User: The target is a sensor of an ECF-type sigma factor from Phnomibacter.

Target sequence: MKKILLFVWMLGLGFVAQAQDKKEDALEALRIAFISKQLELTPAEAEKFWPVYNKYQGDLRRMMQEHRDKKGSELDWEEKLLNMRKQYKPEFTKCISEQKFDRLIRAERTWGDMLRKELQRRREAGERPGMGRPPMVRPRQ

Starting minibinder: DDEIERLFSSFIRILFRLEDEPDDVVDDDEIERAIRTFIRAAQRYARSDGNDEEAEETLIGALREMERLAEELIRRRRR

Backbone model:
Amino acid sequence: MKKILLFVWMLGLGFVAQAQDKKEDALEALRIAFISKQLELTPAEAEKFWPVYNKYQGDLRRMMQEHRDKKGSELDWEEKLLNMRKQYKPEFTKCISEQKFDRLIRAERTWGDMLRKELQRRREAGERPGMGRPPMVRPRQ
Amino acid sequence: DDEIERLFSSFIRILFRLEDEPDDVVDDDEIERAIRTFIRAAQRYARSDGNDEEAEETLIGALREMERLAEELIRRRRR
Repeated sequence: MKKILLFVWMLGLGFVAQAQDKKEDALEALRIAFISKQLELTPAEAEKFWPVYNKYQGDLRRMMQEHRDKKGSELDWEEKLLNMRKQYKPEFTKCISEQKFDRLIRAERTWGDMLRKELQRRREAGERPGMGRPPMVRPRQ
Repeated sequence: DDEIERLFSSFIRILFRLEDEPDDVVDDDEIERAIRTFIRAAQRYARSDGNDEEAEETLIGALREMERLAEELIRRRRR
């Protein structure tokens, strides 16, 4: 049980490290730690939860990229996100309680809100947007 | 709850501050070591079941050290 959780953590962090962006690796590690703390998973729950969560995150990432490429509306995104979560709810509730599934939804929202607030604060301060963007070239002046 | 959010928000801010800096600040050996130390502390924390006070303290310490180093390096570059 603990070996599987460690394996998932090591593979996730190692895979991102192969992309060679250490700041994105740290941000992903922070997100995973935040989710783990909010859900208070038992070892038995964690063994089954993380494979499902990783699949869910992969599908979500693909859906977000497709939505961005098609320049979809905010309402379309909210509908797609709701449908994805409803599709995955039975998979999650096989391994965690419905209460912990509600915690997951809130934790993901809280994480997103924390990111959005920092991105907005940086825009108001005249800084570059977001992790993973190329450094802004400053004017010669 | 609010304390946890504040801690994680602080770290998001630190990581974004490092993204704003030139690559030579980001590639600094001290910052890279602090990031690696944080990743190891997060891995150790995830292996615990949330009751390991030593693992939690190690994670918080790694976060604070990364904050300290980032602020120091940014201050040196913002002259």

Model: Every structure here, and every gain, loss or lack of change in binding, is a computational estimate rather than a measurement.

User: The first round mutates the binder with E32K+I39G+Y45L. Glu32 rests against target Lys22, Ile39 grazes target Asp25, and Tyr45 lies on target Lys37. Would this variant bind less well than the start?

Model: Yes, it is predicted to bind less well, and no reliable pose emerges. Glycine may loosen the binder's third helix, but the three effects can't be separated. The start remains the working design.

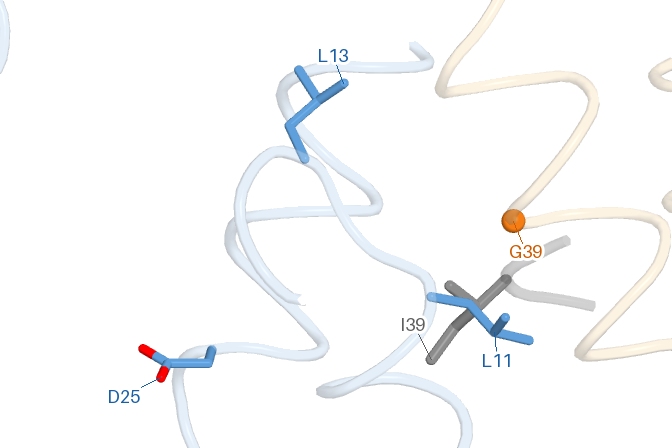
I39G near target Asp25, with old side chains gray, new ones orange and target residues blue. Throughout, dashed lines are the polar contacts of just the one model drawn; a bond that most other predictions lack is treated as absent in the text.

User: Binder Phe16 sits against target Leu115, Glu118, Leu119 and Arg122, with a backbone hydrogen bond to Arg122. Is binding preserved with F16H?

Model: No, predicted binding is reduced, and the placement becomes uncertain. Histidine is smaller and more polar, probably a poor match for the two leucines.

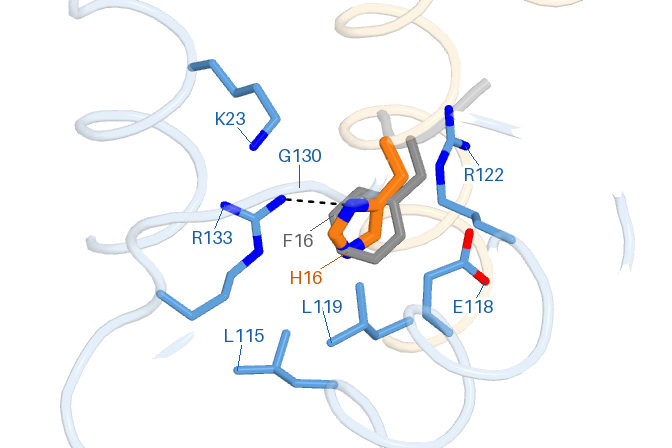
F16H with target Leu115, Glu118, Leu119 and Arg122.

User: Binder Leu15 touches target Ala26 and Leu27. Which way does affinity move with L15F?

Model: Predicted affinity stays about level. The ring keeps both contacts and reaches target Leu30, so there seems to be room but little reward for filling it. The working design keeps leucine.

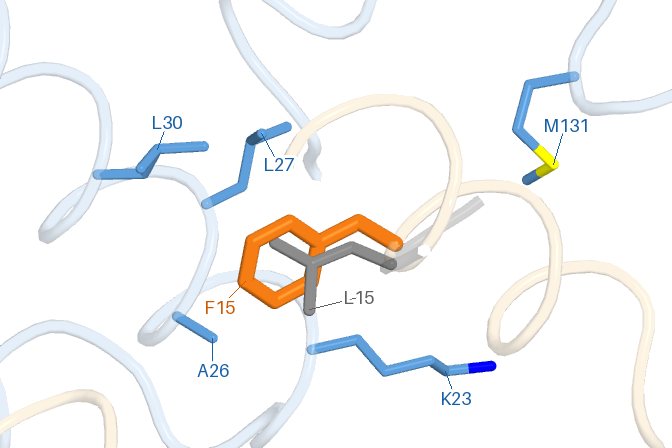
L15F with target Ala26, Leu27 and Leu30.

User: Binder Asp20 forms a salt bridge with target Arg122, close to the like-charged target Glu127. Does D20E enhance binding?

Model: No, modelled binding is essentially unaltered, so Asp20 stays. Glutamate leans on Arg122 but retains both the bridge and the unfavorable neighbor, which likely leaves the balance of charges intact.

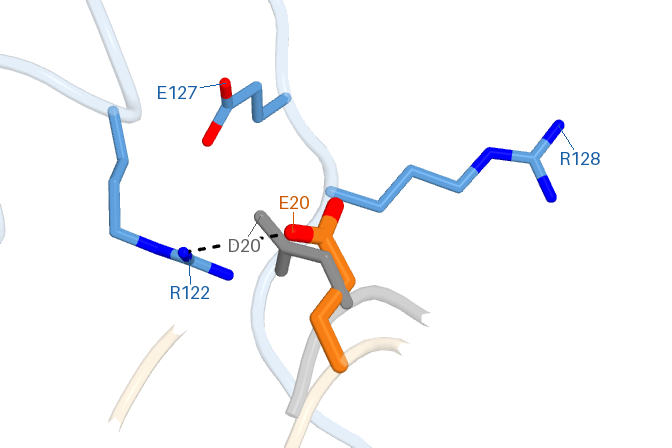
D20E with target Arg122, Glu127 and Arg128.

User: Binder Ile12 nestles among target Trp111, Met114, Leu115 and Glu118. Arg13 pairs with that glutamate near target Arg121, while Gln43 has no consistent partner. Tell me what I12Y+R13H+Q43H does to affinity.

Model: It lowers predicted affinity and leaves no dependable pose. Tyrosine might crowd a largely hydrophobic site, and mostly neutral histidine is a poor substitute in a salt bridge, but neither is tested alone.

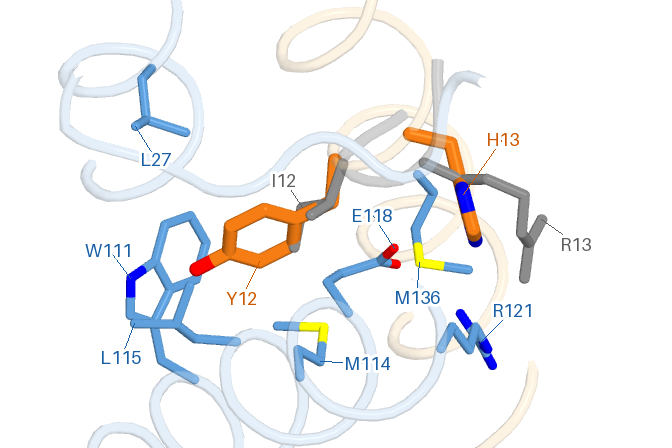
I12Y+R13H with target Trp111, Met114, Leu115, Glu118 and Arg121.

User: I12V+Q43E+A46E changes that same isoleucine, plus binder Gln43 and Ala46, neither of which regularly touches the target. Would it bind less well?

Model: Yes, less well by prediction, again without a settled pose. Valine may underfill the site, though the two added negative charges could also be responsible.

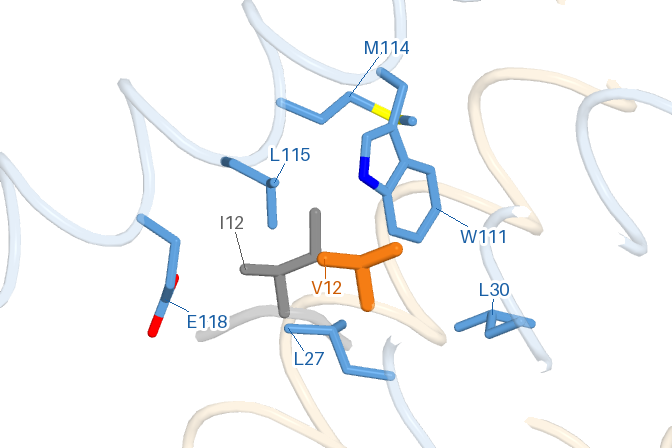
I12V with target Trp111, Met114, Leu115 and Glu118.

User: Does binding hold up with F16D, replacing the binder ring beside target Leu115, Glu118, Leu119 and Arg122?

Model: No, computed binding drops, and the binder can't be placed reliably. Aspartate probably suffers twice, giving up hydrophobic surface and bringing negative charge near Glu118.

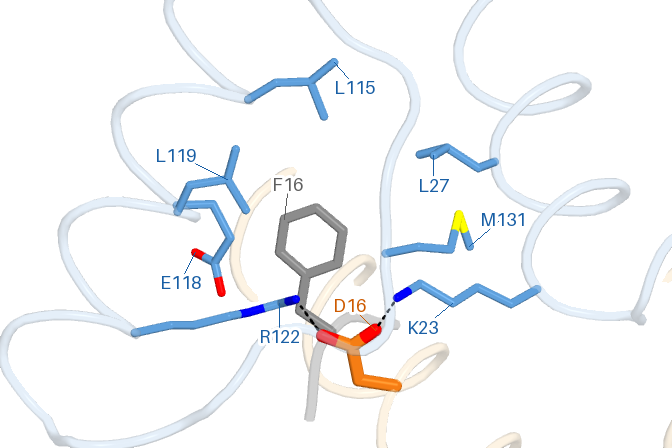
F16D with target Leu115, Glu118, Leu119 and Arg122.

User: Where does affinity go with Q43D alone, at a binder position with no lasting target contact?

Model: Nowhere much, in the prediction. Asp43 finds no partner either, which likely explains the indifference, although binder Asp20 is no longer close to target Glu127. The mutation isn't kept.

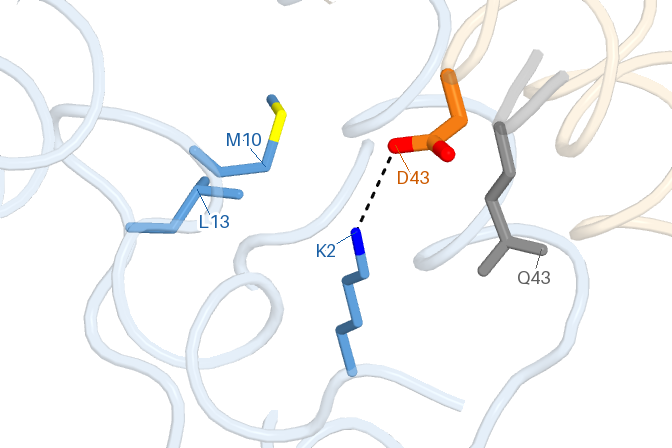
Q43D with target Lys2, Met10 and Leu13.

User: Binder Arg13 bridges to target Glu118, Ala42 just brushes target Ala29, and Arg47 has no regular contact. Is binding enhanced by R13K+A42F+R47E?

Model: No, it is expected to diminish, and no convincing pose appears. Lysine conserves the charge, so crowding by Phe42 or the charge reversal at 47 is plausible, but none can be singled out.

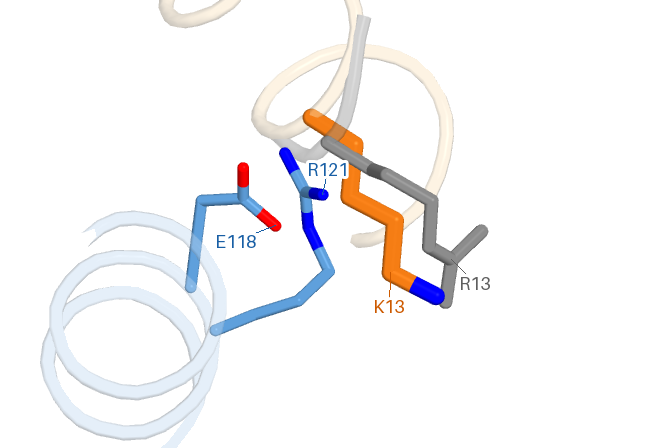
R13K with target Glu118 and Arg121.

User: Binder Val26, on the second helix, lies against target Lys23. What does V26Q do to affinity?

Model: It raises predicted affinity greatly. Gln26 hydrogen-bonds to Lys23, suggesting that this lysine prefers a polar partner. Binder Phe11 also gains target Ala26 and binder Ile12 gains target Leu30, while binder Phe8 loses target Met114. This becomes the working design.

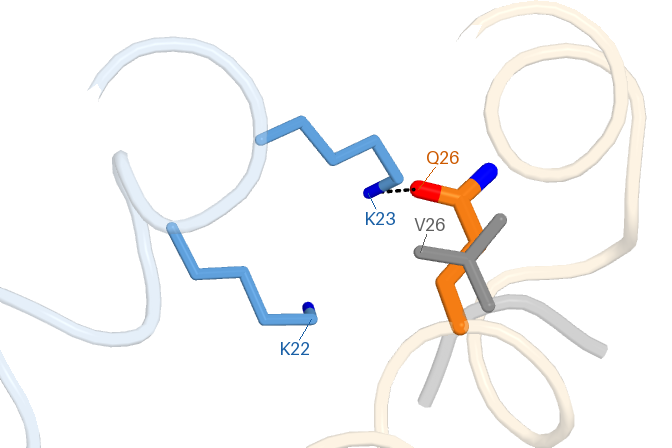
V26Q with target Lys22 and Lys23.

User: On the binder's first helix, Ile4 touches target Lys37, Phe8 covers target Leu30, Ala33 and Phe34, and Ile12 spans target Leu30, Trp111, Met114, Leu115 and Glu118. Would I4Y+F8V+I12R bind less well than the working design?

Model: Yes, far less well in the prediction, with no trustworthy pose. Shrinking Phe8 and putting a charge at 12 could both disrupt the hydrophobic center, though each mutation's share is unknown.

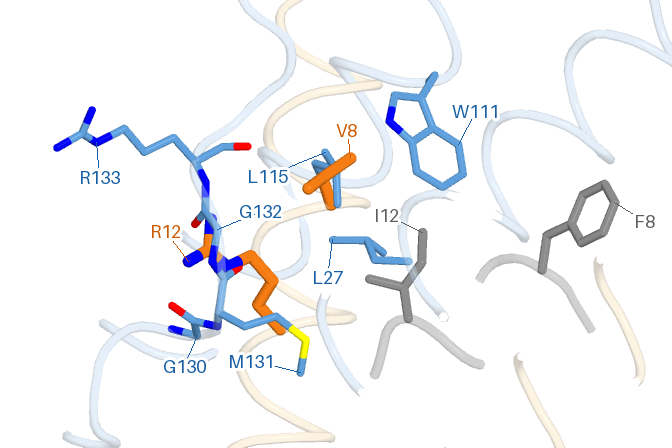
I12R+F8V laid onto the earlier pose, with target Leu27, Trp111 and Leu115.

User: Binder Phe16 now meets target Glu118, Leu119, Arg122, Gly130 and Met131, with its backbone hydrogen bond to Arg122. Is binding preserved with F16L?

Model: No, predicted binding is reduced. Leu16 retains only Glu118 and Leu119, and gains elsewhere, including a bridge from binder Glu19 to target Arg122, don't compensate. Together with histidine and aspartate, this suggests the site wants a large nonpolar ring.

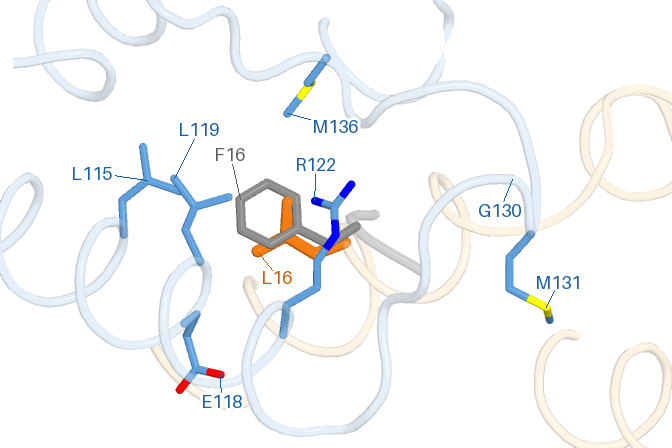
F16L with target Glu118, Leu119, Arg122, Gly130 and Met131.

User: Binder Phe11 lies over target Ala26 and Leu30. In which direction does F11Q move affinity?

Model: Downward, as modelled. Gln11 keeps only Leu30, while binder Ile12 loses that leucine and binder Tyr45 loses target Ala33. A polar amide probably covers this nonpolar patch poorly.

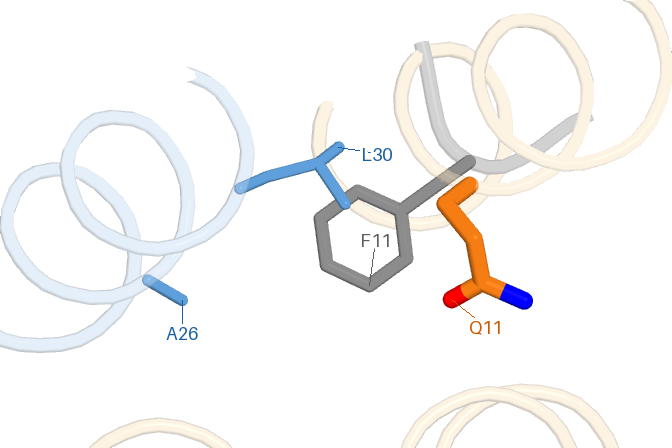
F11Q with target Ala26 and Leu30.

User: Gly50, in a binder loop, shares a backbone-to-backbone hydrogen bond with target Leu41. Does G50D enhance binding?

Model: No, computed binding is diminished. That bond disappears and Asp50 sits near target Glu40. The links from binder Phe16's backbone to target Arg122 and from binder Asp27 to target Lys22 also go. Repulsion and the loss of glycine's flexibility are both plausible causes.

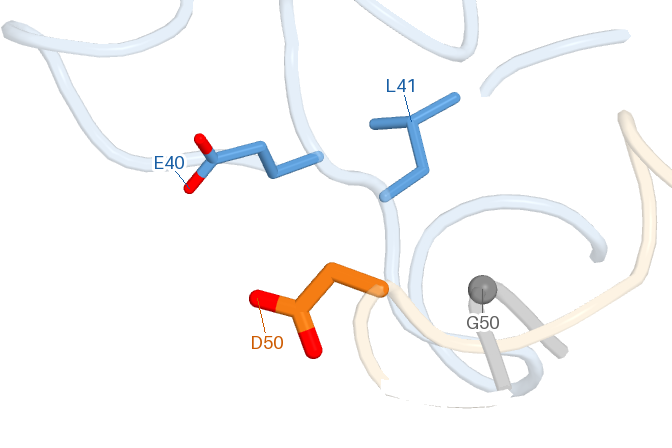
G50D with target Glu40 and Leu41.

User: In the same loop, binder Asp49 rests on target Pro43. Tell me how D49N affects affinity.

Model: It raises predicted affinity and joins the working design. Asn49 only skims target Ser36, Leu41, Thr42, Pro43, Ala46 and Trp50, but binder Asn51 gains a hydrogen bond to Leu41's backbone, and binder Glu19 bridges to target Arg122. The two links lost with G50D go here too, so they seem dispensable. Removing the charge may help the loop settle.

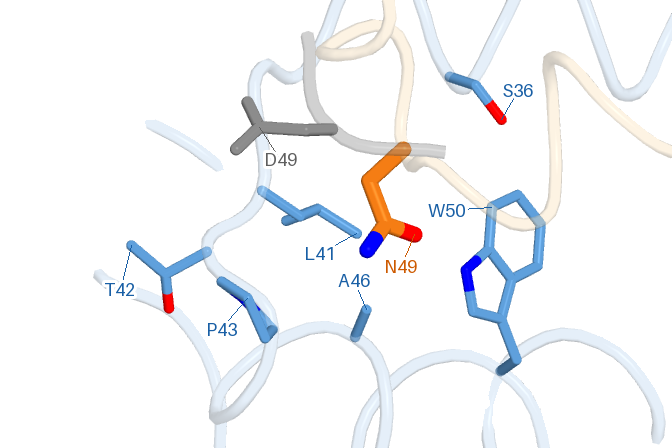
D49N, with the old binder laid onto the new pose, near target Ser36, Leu41 and Pro43.

User: Asp1, at the binder's tip, has no stable target contact. Would the D1S variant bind less well?

Model: Yes, it is predicted to bind less well, so Asp1 stays. Ser1 has no stable contact either, and the interface offers no explanation.

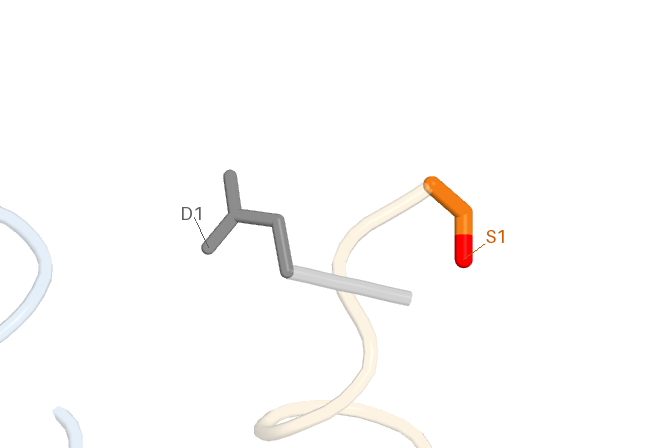
D1S, with the old binder laid onto the new pose and no target residue close enough to draw.

User: Binder Arg13 pairs with target Glu118, Phe16 contacts target Glu118 and Leu119, and Asn49 skims the region around target Leu41. Does binding survive R13I+F16V+N49R?

Model: Predicted binding falls sharply, and the pose is unresolved. Isoleucine can't form a salt bridge and valine lacks the ring, in line with earlier losses at 16, but Arg49 may contribute too.

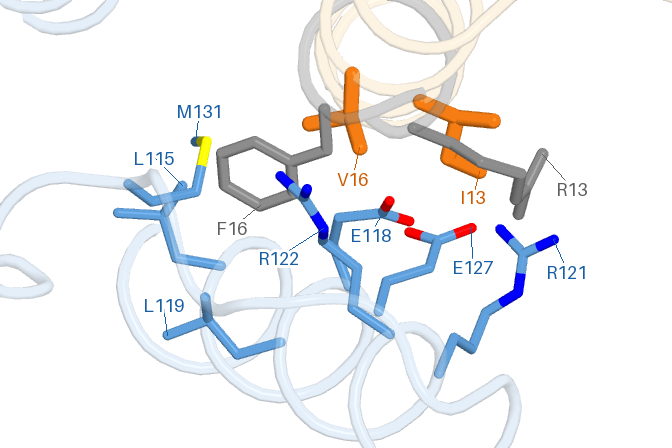
F16V+R13I with target Glu118, Leu119, Arg121 and Arg122.

User: Binder Tyr45 lies along target Ala33 and Lys37. Which way does affinity go with Y45L alone?

Model: Steeply downward in the prediction. Leu45 keeps Ala33 but misses Lys37. Binder Phe11, Ile12 and Glu19 also lose contacts, while binder Glu5 and Phe16 gain some. The long aromatic side chain may help seat the whole binder, and its loss could have mattered in the first round.

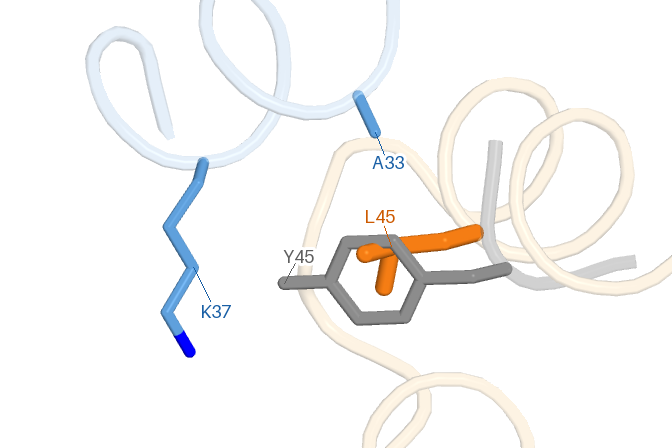
Y45L with target Ala33 and Lys37.

User: Binder Phe11 covers target Ala26 and Leu30, Glu32 forms a salt bridge with target Lys22, and Ile74 has no persistent target contact. Is binding enhanced by F11W+E32K+I74R?

Model: Yes, predicted binding is enhanced, making this the working design. The pose shifts: Trp11 touches Leu30, Lys32 meets target Asp21, and Arg74 stays off the interface. Binder Ile4, Glu5 and Phe16 gain target Phe34, Thr110 and Leu27 respectively, though binder Asn51 loses its hydrogen bond. Tryptophan may suit the nonpolar patch and lysine the nearby acid, but no single mutation can take the credit.

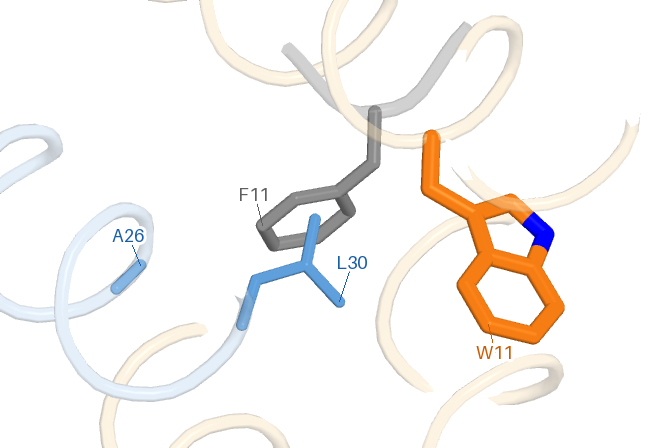
F11W with target Ala26 and Leu30.

User: Which design is best overall?

Model: That last one, carrying F11W+V26Q+E32K+D49N+I74R. It is predicted to bind far better than the start, and its interface is modelled with confidence.

Final sequence: DDEIERLFSSWIRILFRLEDEPDDVQDDDEIKRAIRTFIRAAQRYARSNGNDEEAEETLIGALREMERLAEELRRRRRR

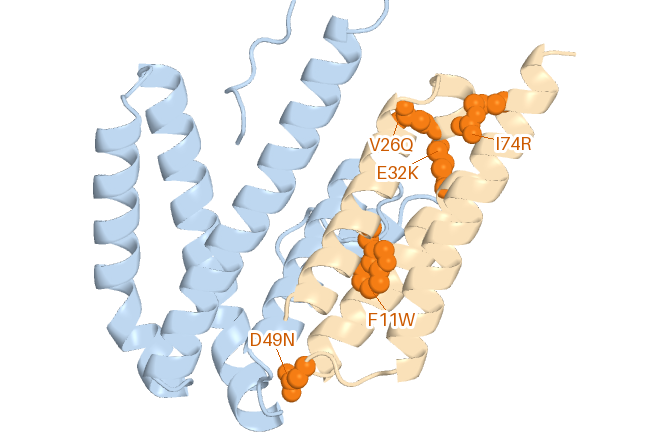
The final complex, with the target pale blue, the binder pale orange and side chains that differ from the start as orange spheres.

User: What does this target want from a binder?

Model: The predictions favor a hydrophobic stripe on the binder's first helix, formed by Phe8, an aromatic at 11, Ile12, Leu15 and Phe16, facing target Leu27, Leu30, Phe34, Trp111, Met114, Leu115 and Leu119. Single mutations support the rings at 11 and 16, and Tyr45 on the third helix, over target Ala33. The case for Phe8 and Ile12 rests on their contacts and on combined mutations.

Around the edges, they favor polar partners: binder Arg13 for target Glu118, an acid at binder position 20 for target Arg122, and a neutral Asn49 with Gly50 near target Leu41. Binder Gln26 brings the largest predicted gain, although its hydrogen bond to target Lys23 isn't evident in the final pose.

Binder positions 15, 20 and 43 tolerate the single changes tried. The predictions argue against smaller or polar residues at 11 and 16, leucine at 45, and an acid at 50 beside target Glu40.